# Minibinder variants against a thiosulfate sulfurtransferase

The target was a thiosulfate sulfurtransferase from Flavobacteriaceae.

Target sequence: MKSSSRILVFCSLLLIACQSQQQGTIKKIDKKTIKTDVIGAEVQLIDVRTPEEFQIGHIDKAVNFNIMDSIMFSKQIITLDKNRPVYLYCRRGNRSNKAAGILSDNGFKIVYDYSGGYDDWSIQN

Starting binder sequence: MVKLDDGIELPIHLPKFTEEEAEKLREEIIRNAKEQGLELKYLEIELHRRKSDGKPYAQIFIVIRRKGKPSLFQVFIFEDGRVTVYSRRRR

In silico complex, binder last:
Amino acid sequence: MKSSSRILVFCSLLLIACQSQQQGTIKKIDKKTIKTDVIGAEVQLIDVRTPEEFQIGHIDKAVNFNIMDSIMFSKQIITLDKNRPVYLYCRRGNRSNKAAGILSDNGFKIVYDYSGGYDDWSIQN
Amino acid sequence: MVKLDDGIELPIHLPKFTEEEAEKLREEIIRNAKEQGLELKYLEIELHRRKSDGKPYAQIFIVIRRKGKPSLFQVFIFEDGRVTVYSRRRR
């Protein structure tokens, strides 16, 4: 009996999947999404602003991982579950965009960037 | 004793904002968590000074559990002795 080309294709597919470090998904989200999906939920909500900004006011039960302290930030993200979504925000989106890239580069599967940030959040409506 | 969440209390007190006192606090938290049968998975104590007035404060990160999934707590200690606790809580 003769070998089948299907066997070769199957082996090739297995090799492609081995040990790849895949970059996760980063998606920008808005205030409505924070209100519906984050507030009151058990989620990984991270405020990447300074501790001083955080103390003045922050969203819900956010935890403060200051992106400007890059060494400490790298240690702190180890406490997060890389297979669960992480919701990030800063003041206006610049810092949270940088943080999203760092998380994605460190194996986080799903990162939501609330790019409107705390400035957008603090507008009464 | 500072209450972090449901039934978890730790001796979070920092009489001076020095590395020596931070290390003593670290050791005391570790000892107390063990005595209470808590699993302490992460503990970091950072000493800071506010840029606006130069006053010291400490920021503490704790990952700890009694049972089930571990919880992350963030604790601030200020120059006047005030302590504030932030956590991920289910509602």

Every structure and binding effect described here was computed rather than measured.

## The binder's sheet against the target's helices

The first mutant changed V to N at position 63, on binder strand 4, where valine rested against target T79. It was predicted to engage the target less tightly than the incumbent (the best design so far, here the starting binder). No reliable binding arrangement emerged. Burying a polar amide without a partner may have been costly, and valine stayed.

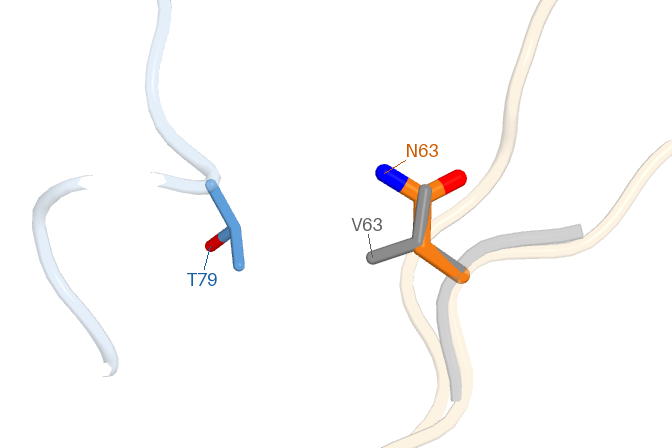
V to N at position 63 is overlaid on the earlier pose near target T79, with the old side chain gray, the new one orange and the target's residues blue. Each close-up shows one of several predicted models, with close polar atoms joined by dashes; some don't hold up in repeat predictions, and the text doesn't count them.

The next mutation was Y to M at position 42, on strand 3, where tyrosine also lay against target T79. Predicted binding was about the same, so the incumbent stood. Methionine only grazed target T79, while target E52 traded a hydrogen bond with binder Y57 for one with the backbone of binder K51. The aromatic ring seemed dispensable.

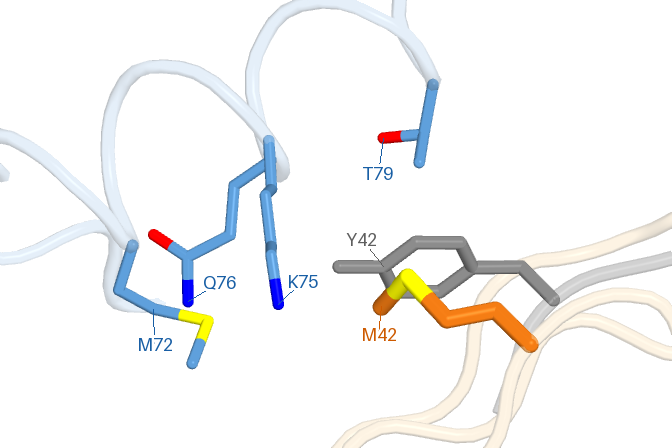
Y to M at position 42 is shown with target M72, K75, Q76 and T79.

On strand 5, F to Y at position 76 added a hydroxyl to a ring that contacted target P51, F54 and Q55. The incumbent remained the better binder in the prediction. The mutant's placement was uncertain, but a hydroxyl may have suited this largely nonpolar patch poorly.

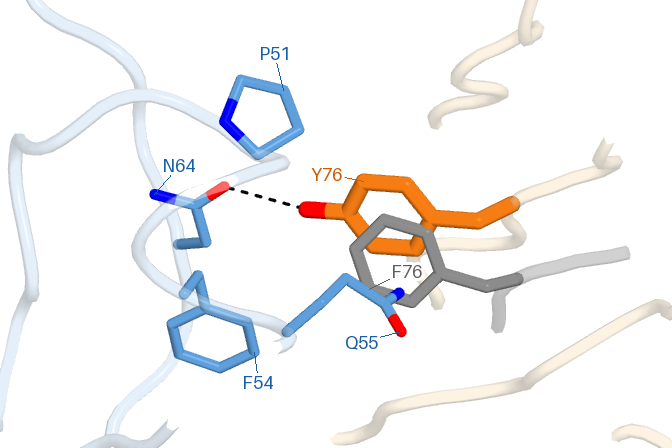
F to Y at position 76 is shown with target P51, F54, Q55 and N64.

Nearby, Q to F at position 74 replaced a glutamine that lay against target N64 and hydrogen-bonded to its backbone. For computed binding, the mutation was harmful, and it was dropped. No dependable complex was obtained, plausibly because phenylalanine could not supply that bond.

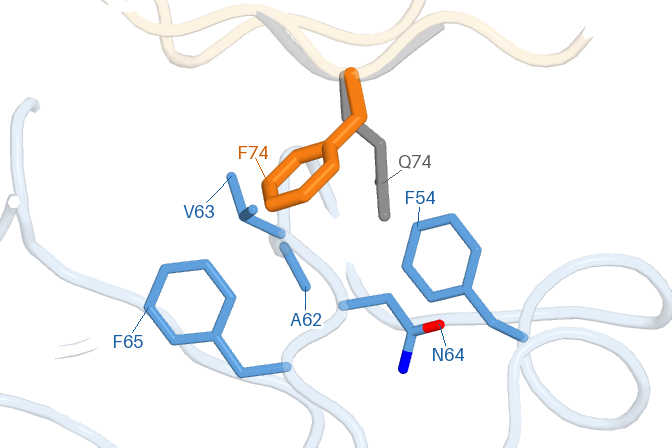
Q to F at position 74 is overlaid on the earlier pose beside target F54, V63 and N64.

The mutation F to P at position 76 removed the ring from target P51, F54 and Q55. In the model, it appeared to leave the binder worse at binding, so phenylalanine stayed. The new contacts could not be established, though proline probably both reduced the packing surface and distorted the strand.

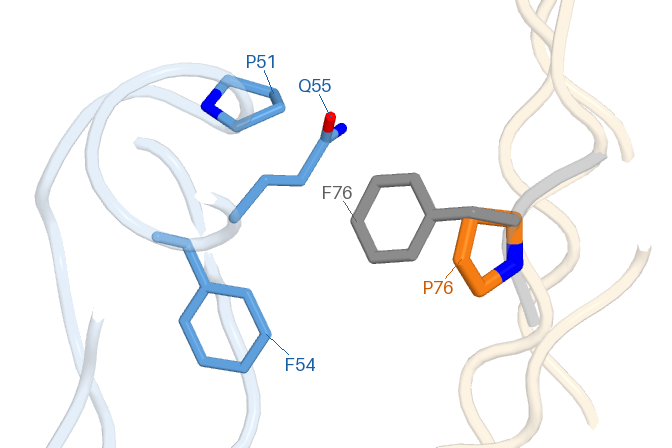
F to P at position 76 is overlaid on the earlier pose beside target P51, F54 and Q55.

Another mutant carried Y to K at position 42, replacing the ring beside target T79. It was expected to bind less tightly than the incumbent and was set aside. Its position on the target was unresolved, but a positive charge may have been unwelcome near target K75.

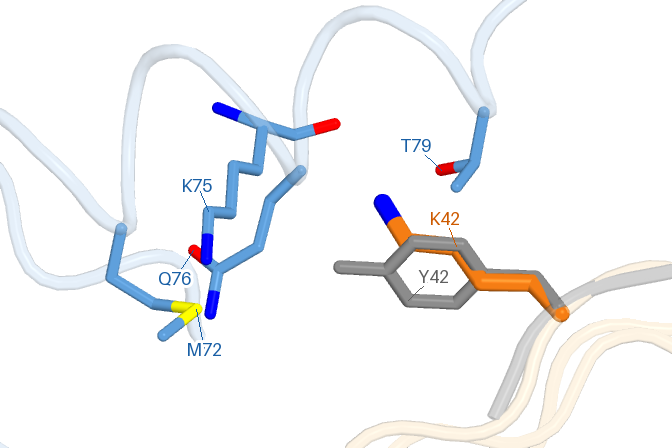
Y to K at position 42 is overlaid on the earlier pose beside target M72, K75, Q76 and T79.

## Around the target strand bearing N64 and F65

A double mutant combined F to I at position 61 with Y to E at position 86. Binder F61, on strand 4, had touched target N64, F65 and Q76, and binder Y86, on strand 6, had touched target F54 and H58. Binding was predicted to be compromised, and neither mutation was kept. No trustworthy arrangement was found. Lost aromatic packing was a likely cause, although the two effects could not be separated.

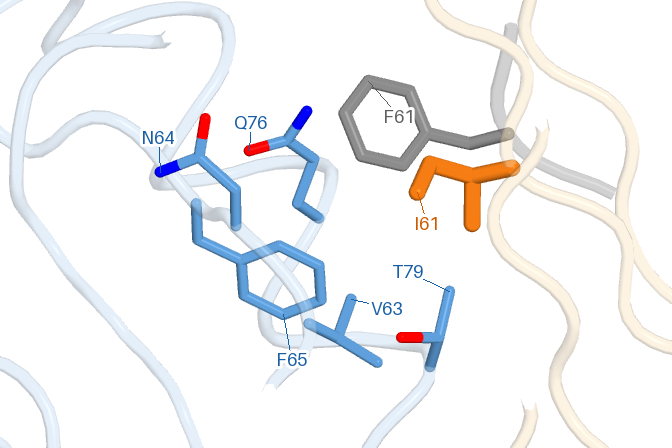
F to I at position 61 is shown with target N64, F65 and Q76.

Next, F to Y at position 61 accompanied L to Q at position 72, on strand 5. The ring had met target N64, F65 and Q76, and the leucine target V63 and F65. The incumbent was computed to be the better binder and stayed. The mutant could not be placed reliably. Both mutations added polarity near target F65, and either could have been responsible.

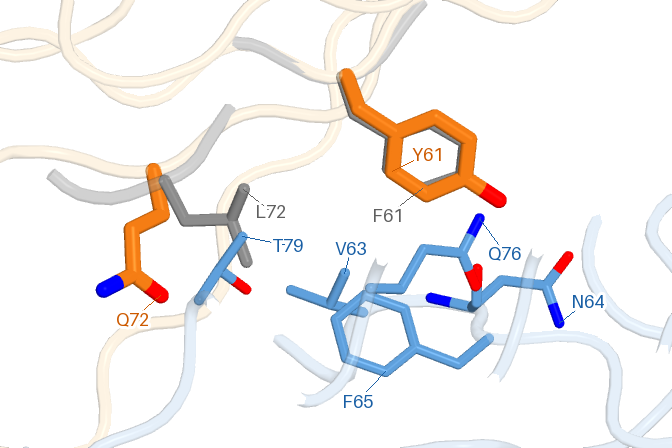
F to Y at position 61 and L to Q at position 72 are overlaid on the earlier pose around target V63, F65 and Q76.

The mutation Q to T at position 74 shortened the side chain that hydrogen-bonded to the backbone of target N64. It harmed predicted binding and was discarded. The geometry was uncertain, but the results for threonine and phenylalanine together suggested a need for both reach and a hydrogen-bonding tip.

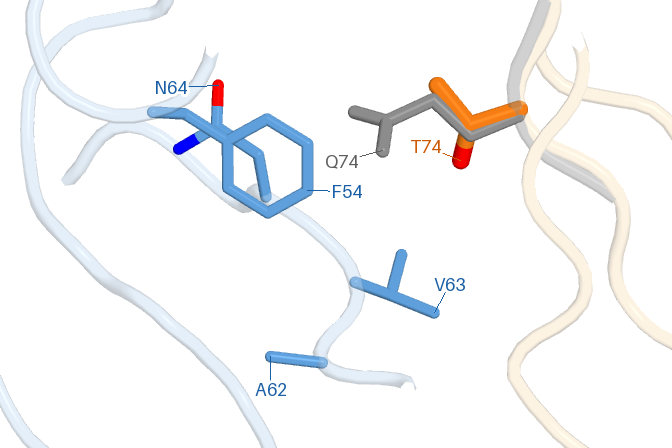
Q to T at position 74 is overlaid on the earlier pose beside target F54, A62, V63 and N64.

On strand 4, Q to L at position 59 replaced a residue that touched target P51 and hydrogen-bonded to target N64. The modelled binder appeared worse at binding, and the incumbent stood. No clear pose emerged, though leucine may have been too nonpolar a neighbor for the target's amide.

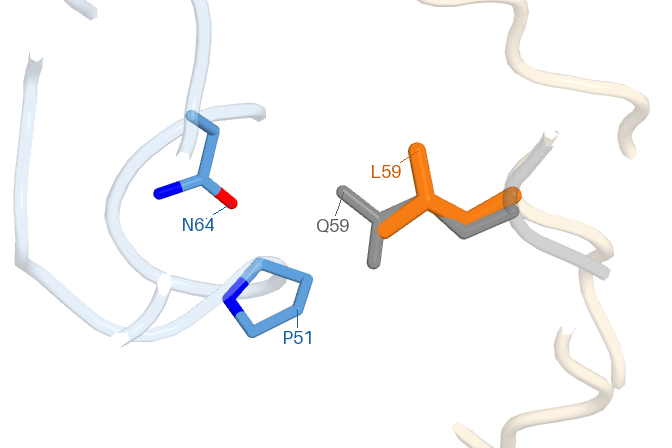
Q to L at position 59 is shown with target P51 and N64.

## The flanking strands and the middle of the sheet

On strand 6, R to L at position 88 replaced an arginine that contacted target Q44 and lay near the similarly charged target R84. This mutant was predicted to engage the target more tightly and became the incumbent. Leucine nestled against target Q44, I46 and V63, although binder Y57 lost its packing with target E52. The gain probably came from relieving repulsion and covering nonpolar surface.

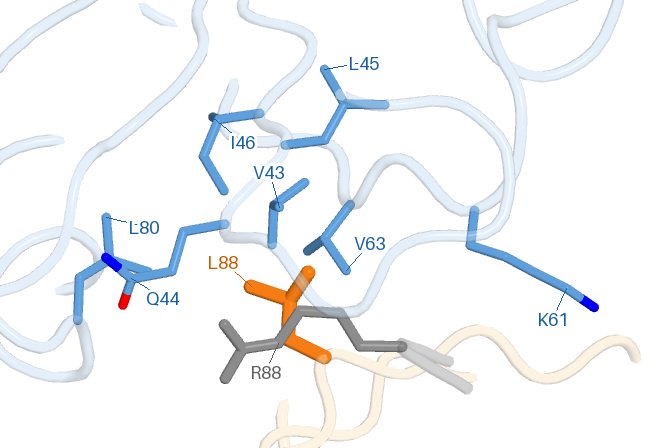
R to L at position 88 is shown with target Q44, I46 and V63.

With binder L88 in place, Y to M at position 42 again replaced the ring beside target T79. This time predicted binding improved, and the mutation was kept. Methionine contacted target K75 and T79, binder E44 formed a salt bridge with target K75, and binder F61 reached target T79. The flexible side chain may have fitted the helix better in this background.

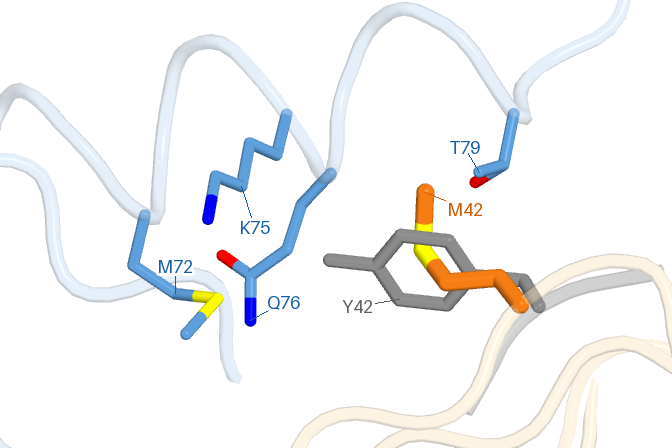
Y to M at position 42 is shown beside target M72, K75, Q76 and T79.

The mutation Q to E at position 59 put a negative charge where glutamine now only brushed target P51 and N64. The incumbent remained by far the better predicted binder. The mutant adopted a different pose, with a salt bridge from E59 to target K35. Another acid may have been unfavorable on a face where binder E46 already lay near target D69.

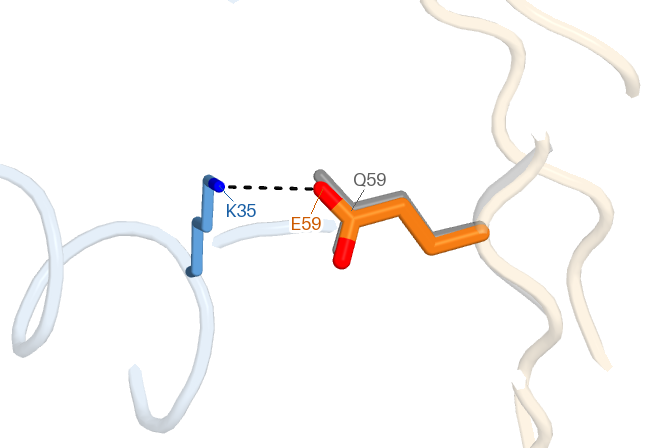
Q to E at position 59 is shown with target K35, with the old binder overlaid on the new pose.

The next mutant paired E to K at position 46, on strand 3, with R to T at position 91, in the binder's tail. The glutamate had touched target M72 near the negative target D69, while the arginine had no lasting contact. The pair benefited computed binding, and both were carried forward. Binder K46 still touched target M72 and formed a salt bridge with target D69. Binder H48 also met target P51, and binder Q59 hydrogen-bonded to target N64. Binder T91 made no steady contact, so turning repulsion into attraction was the likelier cause, though no mutant isolated it.

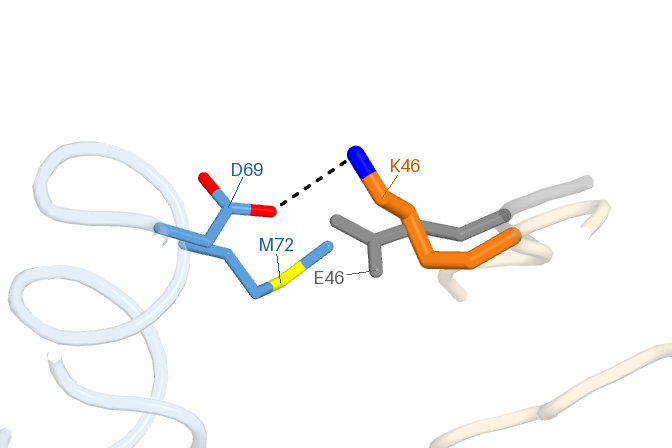
E to K at position 46 is shown with target D69 and M72.

## The contact face of strands 4 to 6

The mutation F to T at position 76 removed a ring then resting on target F54 and Q55. In the model, the binder appeared worse at binding, and phenylalanine was retained. Threonine made no lasting contact, and binder F61 and F78 lost packing, although binder Y86 gained interactions with target H58 and K61. As with tyrosine and proline, the result suggested that the site preferred a large, wholly nonpolar side chain.

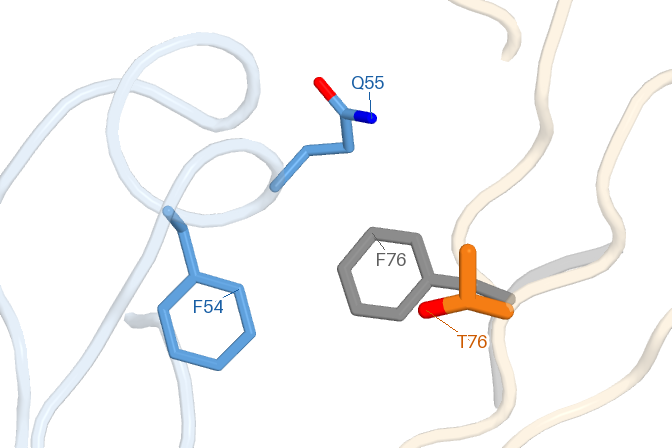
F to T at position 76 is shown with target F54 and Q55.

Another mutant joined F to L at position 61 with F to L at position 78, on strand 5. The first ring had contacted target F65 and Q76, and the second target Q55. The mutant was predicted to bind far less tightly than the incumbent and was dropped. Binder L61 touched target M72 and Q76 but missed target F65, while binder L78 hardly reached target Q55. Some packing formed elsewhere, but the hydrogen bond from binder Q59 and a salt bridge from binder K69 to target D81 disappeared. Leucine was probably too small at one or both sites.

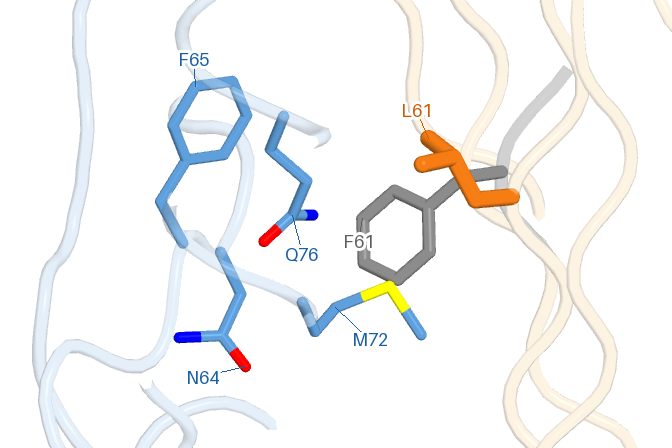
F to L at position 61 is shown with target N64, F65, M72 and Q76.

On strand 6, L to P at position 88 altered a residue lying against target V63. Predicted binding was severely compromised, so leucine stayed. Proline kept that contact, while binder R90 lost a hydrogen bond to the backbone of target T79. The contacts hardly explained so large an effect, and proline may have disrupted the strand itself.

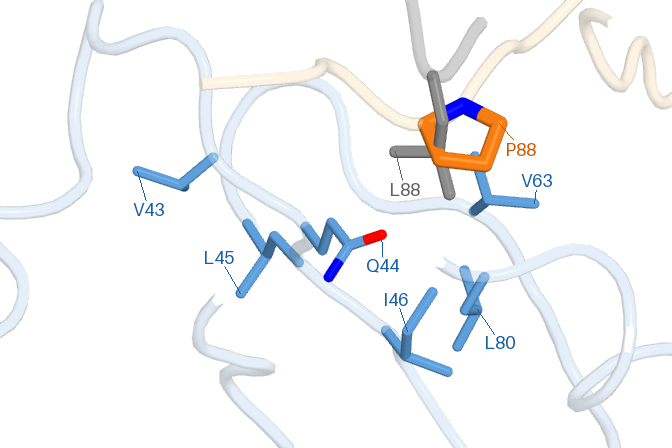
L to P at position 88 is shown with target Q44, I46, V63 and L80.

Q to E at position 59 was then made in the current incumbent, whose glutamine hydrogen-bonded to target N64. The mutant outperformed the incumbent as a predicted binder and replaced it. Glutamate only skimmed target N64, M72 and Q76. Binder E44, F61 and F76 gained packing with target K75, T79 and P51, respectively, while binder K46 and H48 lost packing and binder K69 lost its salt bridge. Glutamate's own contacts did not explain the gain. Binder K46 may have offset its charge, which would account for the different outcome earlier.

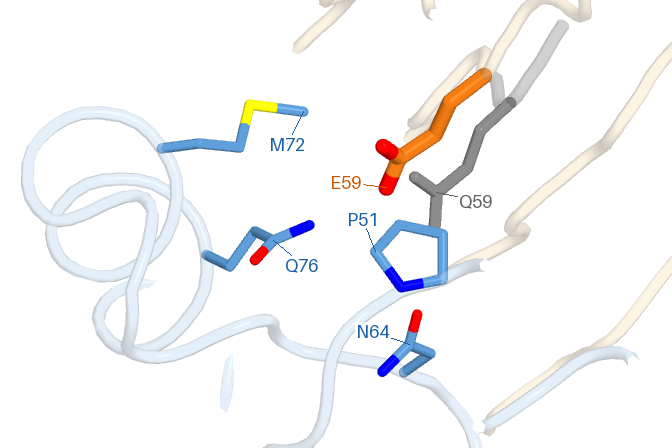
Q to E at position 59 is shown with target P51, N64, M72 and Q76.

## The whole interface

This last mutant was the best overall, with a confidently modelled interface and far better predicted binding than the start. It differed from the start in carrying M42, K46, E59, L88 and T91.

Final binder sequence: MVKLDDGIELPIHLPKFTEEEAEKLREEIIRNAKEQGLELKMLEIKLHRRKSDGKPYAEIFIVIRRKGKPSLFQVFIFEDGRVTVYSLRRT

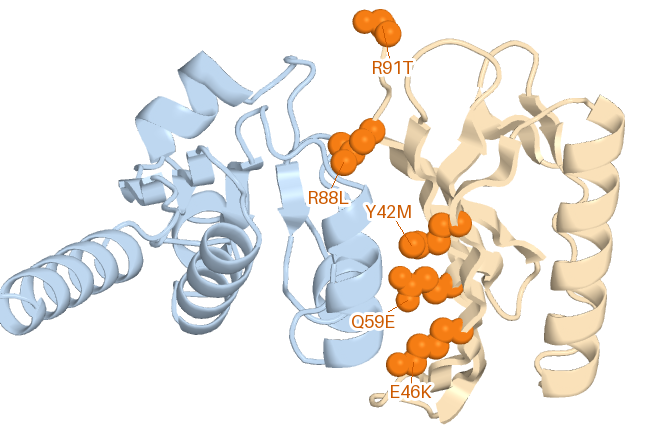
The final complex is shown with the target pale blue, the binder pale orange and the side chains that differ from the start as orange spheres.

The predictions favored a sheet with a largely nonpolar face. Binder F61 covered target F65, binder F76 covered target P51 and F54, and binder Q74 supplied a long polar side chain to the backbone of target N64. Nonpolar M42 and V63 on the binder suited the helix around target T79, and binder L88 suited target V63. Binder Y57, L72, F78 and Y86 added packing, although none was tested alone.

The predictions also favored complementary charges at the edge, with binder E44 opposite target K75 and binder K46 opposite target D69. Position 59 preferred a polar residue, with glutamate favored only once K46 and T91 were present. They disfavored proline in the contact strands, polar or smaller replacements for the central nonpolar residues, loss of the glutamine at position 74, and like charges facing each other across the interface.